Engineer: The target is a HAD family hydrolase from Pseudomonadota: MILFLDFDGVLHPEPFERMFCHLERFEAVMRDFPAVEIVISSMWRYQFGLEALRARFSKDIVARIIDTTLLPEHSGADTLTREREILNWLIAHRRMDESWLAVDDADWEFQWHRDQLIACASHVGFDDKAAEALRGKMETTLTR

The starting design is a 63-residue minibinder: MTIENIIRLILYVFYFLFTLYEMYENIKKEKNKKKKKKKKKILKLYTKEKSRKFKHKIKRLLQ

The two are predicted to dock like this:
Amino acid sequence: MILFLDFDGVLHPEPFERMFCHLERFEAVMRDFPAVEIVISSMWRYQFGLEALRARFSKDIVARIIDTTLLPEHSGADTLTREREILNWLIAHRRMDESWLAVDDADWEFQWHRDQLIACASHVGFDDKAAEALRGKMETTLTR
Amino acid sequence: MTIENIIRLILYVFYFLFTLYEMYENIKKEKNKKKKKKKKKILKLYTKEKSRKFKHKIKRLLQ
Repeated sequence: MILFLDFDGVLHPEPFERMFCHLERFEAVMRDFPAVEIVISSMWRYQFGLEALRARFSKDIVARIIDTTLLPEHSGADTLTREREILNWLIAHRRMDESWLAVDDADWEFQWHRDQLIACASHVGFDDKAAEALRGKMETTLTR
Repeated sequence: MTIENIIRLILYVFYFLFTLYEMYENIKKEKNKKKKKKKKKILKLYTKEKSRKFKHKIKRLLQ
């Protein structure tokens, strides 16, 4: 199973003064589901490579962050919705048959797979409600 | 519109512009012509996607 993780409006509110203030809460949820792999879908991937993005996380989570979604030049399109970026990653890695979830504040960018989205409010981010929703979807998805 | 929401709007605009400025400065520092061209293309794509998301987030702030 794969979790696609956004940063802005998720791991910290937007606009924000304290980057990654919700990181500890997010990592606590992920420790309950140790088999789940993480792919970073953040716009931070435009500026930072995978190793730099990994460096924000705790050591036990770092090994579970396997990739980022493709940059536009590799996807062949000028701009894509977040959902299409996720689907393109799954296709490119031949993992379309795997269960996946997304944690993102850009809910307007999900059309076909909205039931796989844990939506955050941009000015709040990954609060206790979002964490509870992620746990619920993880439990439902992993027991099938 | 509240004073808090006006401050959020101003901070969001500054953060957006600061990010573009940083990417532009990284382009100026790049000596390799091929890498510089790639970075310019990435800046254009970043700007398009960020602007699209910015418009949606502003709409929600004003609601």

Where does it sit?

Analyst: All the structures and binding effects here are computed predictions, and none is a measurement. Binder helix 1 lies along the target loop holding E14, P15 and F16. Helix 2 covers target M43, Y46 and W108, and its lysines and arginines pair with target E14, D78, D105, D107 and E109. Each step is compared with the reference, meaning the best design so far.

Engineer: What does T19D do in binder helix 1?

Analyst: It is predicted to be helpful and joins the reference. Threonine only grazes target Q47, and aspartate has no lasting partner. Binder Y15 gains contact with target P15, but nothing at position 19 itself explains the improvement.

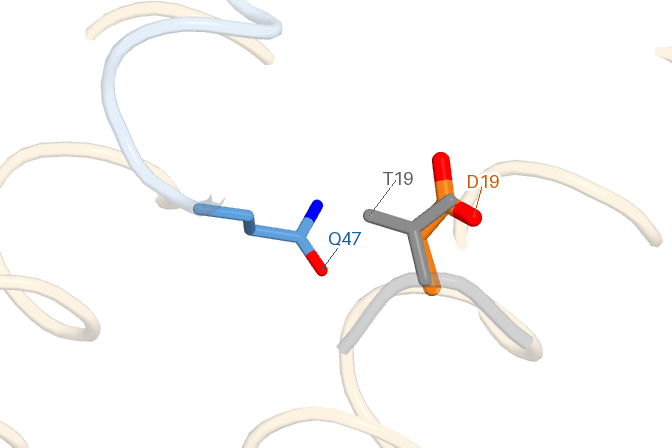
Binder T19D near target Q47, with the old side chain gray, the new one orange and the target's residues blue. Dashes in these pictures mark polar contacts in a single prediction; only those that persist from model to model count as bonds in the text.

Engineer: And Y46F, in binder helix 2?

Analyst: Predicted binding is about the same, so tyrosine stays. Either ring rests against target M43 and Y46, suggesting that the hydroxyl adds little. Binder R52 loses a hydrogen bond to target T79, and binder K53 leaves target W108, without evident cost.

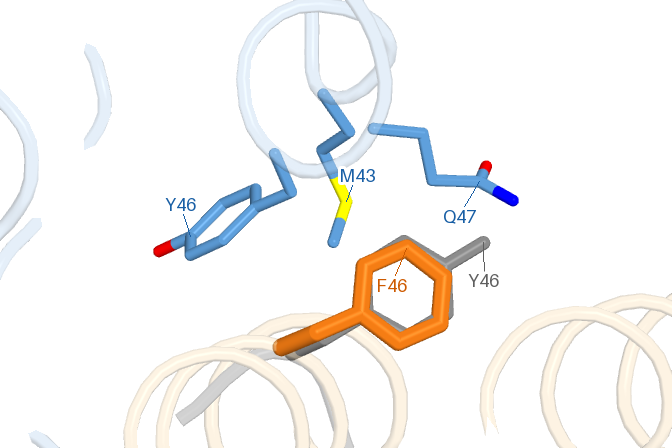
Binder Y46F with target M43, Y46 and Q47.

Engineer: What about K53H on the same helix?

Analyst: Predicted affinity increases, and H53 is carried forward. Lysine touches target M43 and W108 but puts its positive charge near target R82. Histidine lies against target W108 and E109. Being shorter and mostly neutral, it probably eases that repulsion.

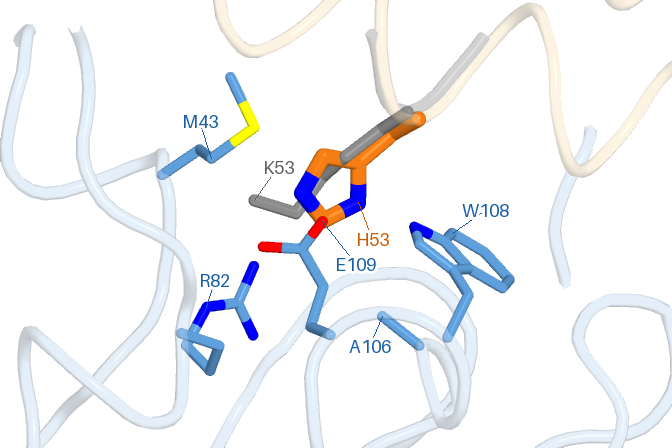
Binder K53H among target M43, R82, W108 and E109.

Engineer: How does K48W fare, also in helix 2?

Analyst: The predicted effect is neutral, and the reference stands. Lysine's salt bridge to target D78 and contact with T79 give way to tryptophan touching target G76. Binder E49 gains a salt bridge to target R82, while it and binder L45 lose some packing, so the changes may cancel.

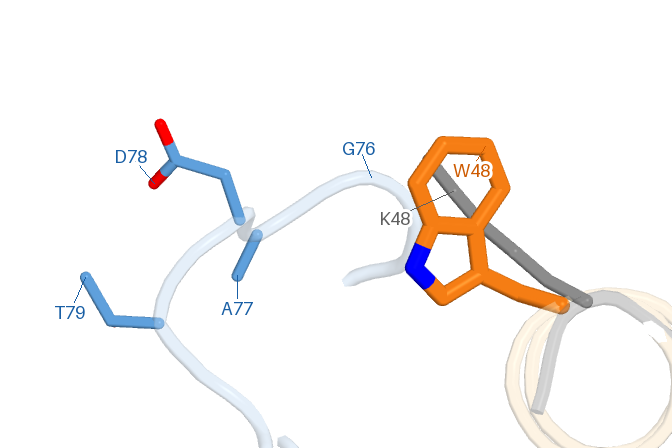
Binder K48W beside target G76, D78 and T79.

Engineer: And H56Y, further along that helix?

Analyst: It is predicted to be harmless, but is not kept. Both rings lean on target W108, and the larger one finds no new partner.

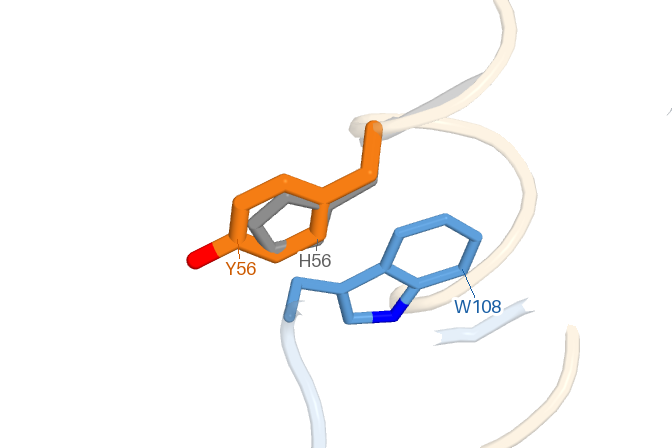
Binder H56Y with target W108.

Engineer: What happens with R52K, in the middle of helix 2?

Analyst: There is a large predicted loss, so arginine stays. Binder R52 hydrogen-bonds to target T79 and the backbone of L80, and forms a salt bridge with target E109. The lysine variant cannot be placed reliably on the target. Charge alone seems insufficient, perhaps because arginine's branched tip can engage several partners at once.

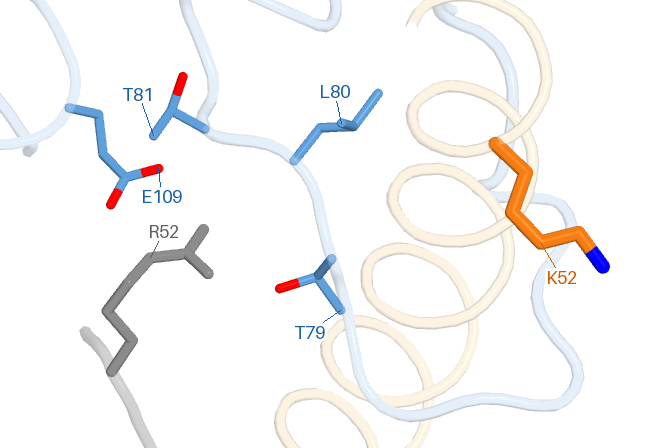
Binder R52K overlaid on the reference pose, with target T79, L80 and E109.

Engineer: And R52G?

Analyst: Predicted binding is far weaker, and the mutation is dropped. Again no trustworthy binding arrangement emerges. Glycine removes the side chain and may loosen the helix, but helix-friendly lysine also fares badly, so losing arginine's bonds is the likelier shared cause.

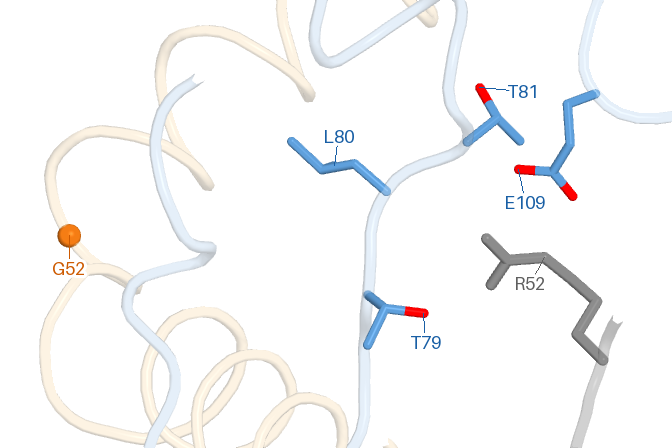
Binder R52G overlaid on the reference pose, with target T79, L80 and E109.

Engineer: What does N26Q do in helix 1?

Analyst: Predicted affinity hardly moves, and N26 remains. Neither amide makes a persistent contact with the target, so the extra length seems to offer nothing.

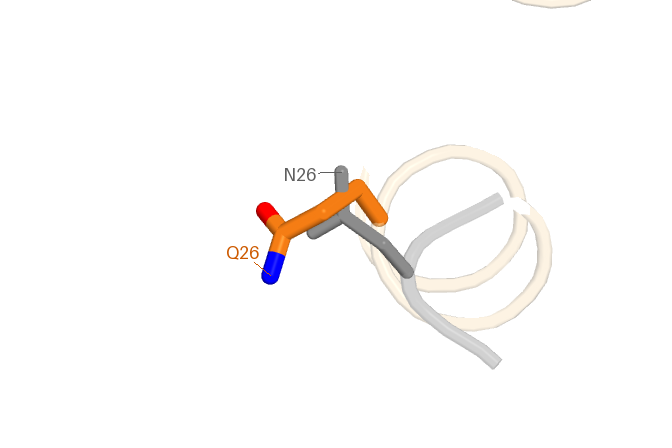
Binder N26Q, with no target residue close enough to draw.

Engineer: What about R60K, near the end of helix 2?

Analyst: That is predicted to be harmless, and the reference is unchanged. Lysine preserves the salt bridge to target D107 and the contact with W108, while binder L45 picks up target H74. Unlike position 52, this one accepts either positive side chain.

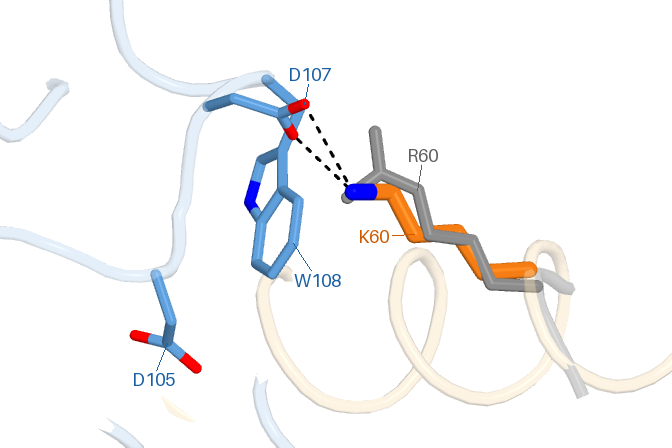
Binder R60K near target D105, D107 and W108.

Engineer: Suppose the binder takes Y21K, L45A and H53K together.

Analyst: The predicted effect is negative, and none is kept. Position 21, in helix 1, has no stable target contact either way. In helix 2, alanine at 45 still reaches target P72 but loses T79, and lysine at 53 returns a positive charge near target R82. Binder E49 gains a salt bridge to target R82 but leaves T79, and binder K50 loses its bridge to target E14. Undoing K53H plausibly contributes, though this step cannot apportion the loss.

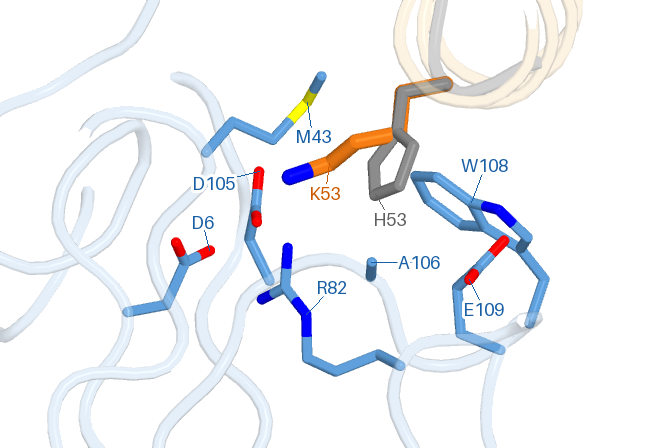
Binder H53K among target M43, R82, W108 and E109.

Engineer: And K50R alone, in helix 2?

Analyst: Predicted binding stays level, so lysine remains. Arginine keeps the contact with target M43 but gives up the salt bridge to E14, while binder H53 also reaches target M43. That bridge appears dispensable or compensated.

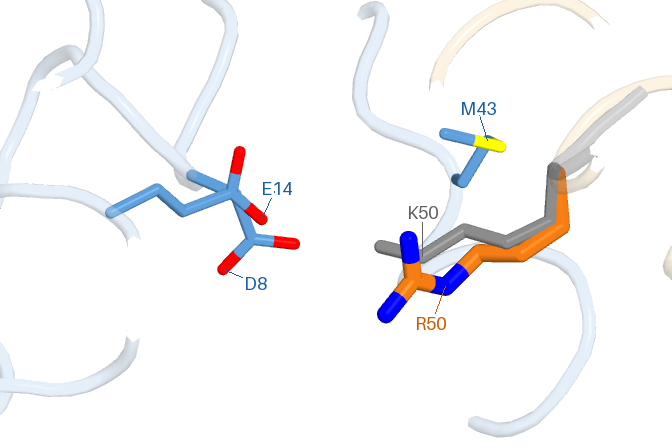
Binder K50R with target D8, E14 and M43.

Engineer: How about R8L, L11G and I27V, all in helix 1?

Analyst: Together they give a predicted gain, and all enter the reference. Leucine at 8 keeps arginine's contacts with target P15 and H123 and adds F16. Leucine at 11 rests on target P15, whereas glycine only skims P15 and F16. Position 27 has no regular partner before or after. Binder I7 now meets target F16 too, although binder E49 and R60 lose packing against target Y46 and W108, respectively. Better nonpolar cover for target F16 may explain the gain, but no single mutation can take the credit.

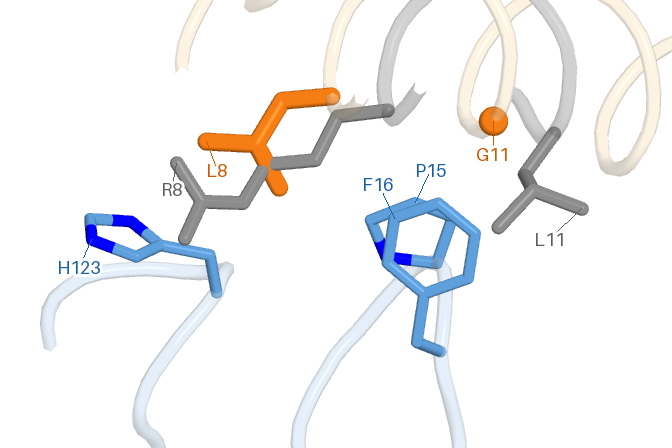
Binder R8L and L11G with target P15, F16 and H123.

Engineer: What does Y15M do on that helix?

Analyst: There is no clear predicted gain or loss, and Y15 stays. Methionine touches target E14 and P15 as tyrosine does, so a ring seems optional. Salt bridges from binder K50 to target E14 and from binder K57 to target D105 disappear without an apparent penalty.

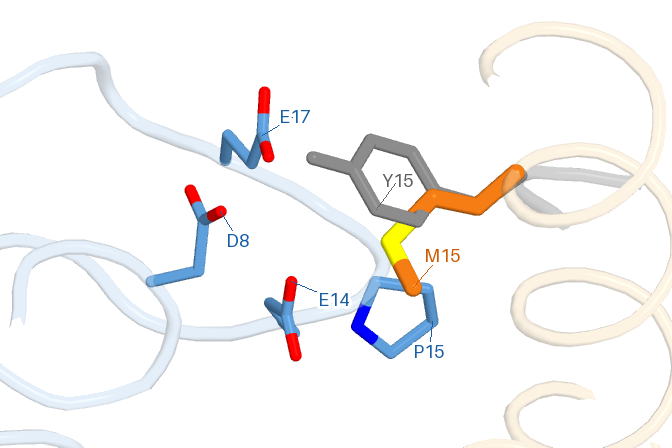
Binder Y15M near target E14, P15 and E17.

Engineer: And I42Y in helix 2?

Analyst: Predicted affinity is essentially unchanged, so I42 remains. Tyrosine retains the contact with target Y46, reaches L71 and E73, and hydrogen-bonds to E73. The added contacts bring no benefit, possibly because that bond merely replaces bonds to water.

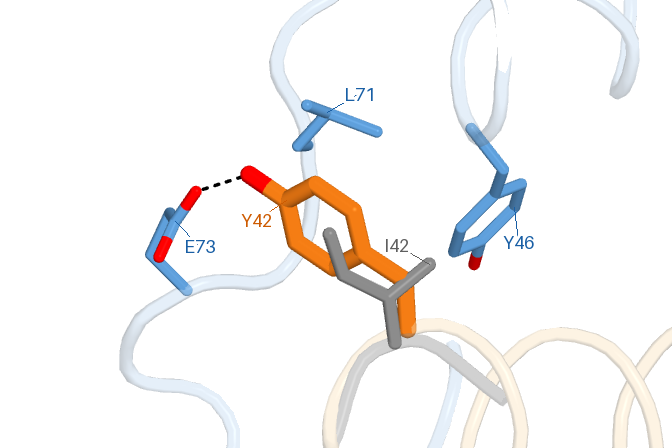
Binder I42Y with target Y46, L71 and E73.

Engineer: What about L45F, R52Q and K57Y together in helix 2?

Analyst: The combination is predicted to be very harmful and is discarded. In the reference, binder L45 meets target P72 and T79, binder R52 bonds to target T79, L80 and E109, and binder K57 pairs with target E14 and D105 while touching W108. The variant's placement is too uncertain to read new contacts. Given R52K and R52G, losing arginine could suffice, but the other mutations may contribute.

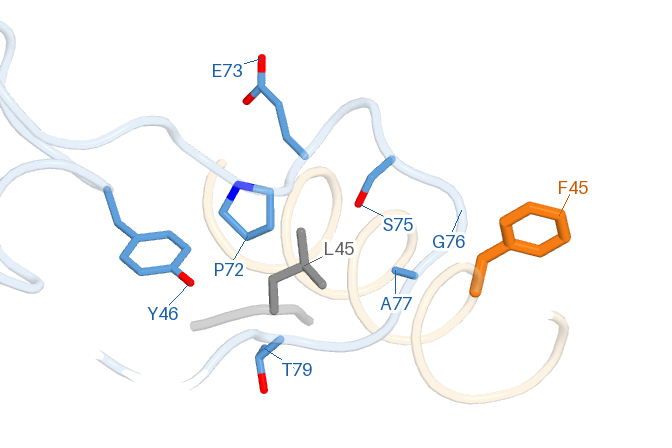
Binder L45F overlaid on the reference pose, with target Y46, P72 and T79.

Engineer: And L45M by itself?

Analyst: The predicted effect is negligible, and leucine stays. Methionine holds on to target P72 and loses T79, which suggests that this contact with T79 is not essential.

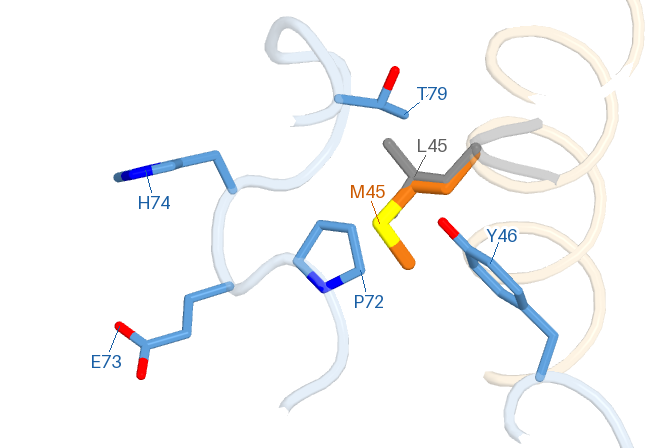
Binder L45M near target P72, H74 and T79.

Engineer: Which design comes out best overall?

Analyst: The one carrying R8L, L11G, T19D, I27V and K53H, whose predicted binding is far stronger than the starting design's, with a confidently modelled interface: MTIENIILLIGYVFYFLFDLYEMYENVKKEKNKKKKKKKKKILKLYTKEKSRHFKHKIKRLLQ

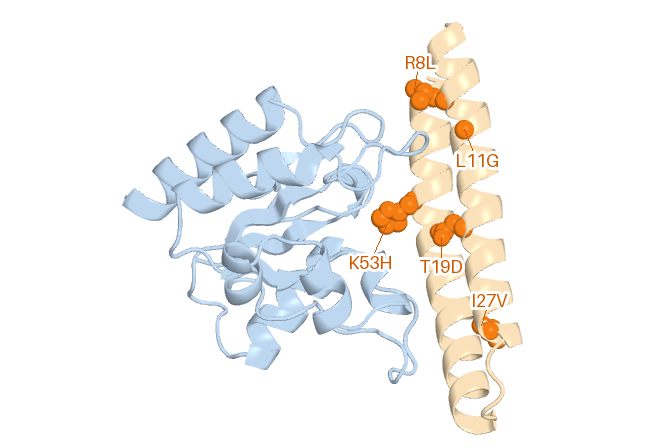
The whole final complex, with the target pale blue, the binder pale orange and side chains that differ from the start as orange spheres.

Engineer: So what does this target want from a binder?

Analyst: The predictions most clearly favor arginine at binder position 52, linking target T79, L80 and E109. At binder 53 they prefer histidine to lysine, beside target W108 and R82. In helix 1 they favor D19, for unclear reasons, and L8, G11 and V27 as a set, with binder I7 and L8 covering target F16.

Elsewhere the binder has latitude: tyrosine or methionine at 15, isoleucine or tyrosine at 42, leucine or methionine at 45, rings at 46 and 56, and either arginine or lysine at 60. Binder K57 pairs with target E14 and D105, though its importance is never isolated, while the salt bridges from binder 48 and 50 appear replaceable.

The predictions argue against replacing binder R52, even with lysine, against a positive charge at binder 53, and against expecting a bigger side chain to help simply because it touches more of the target.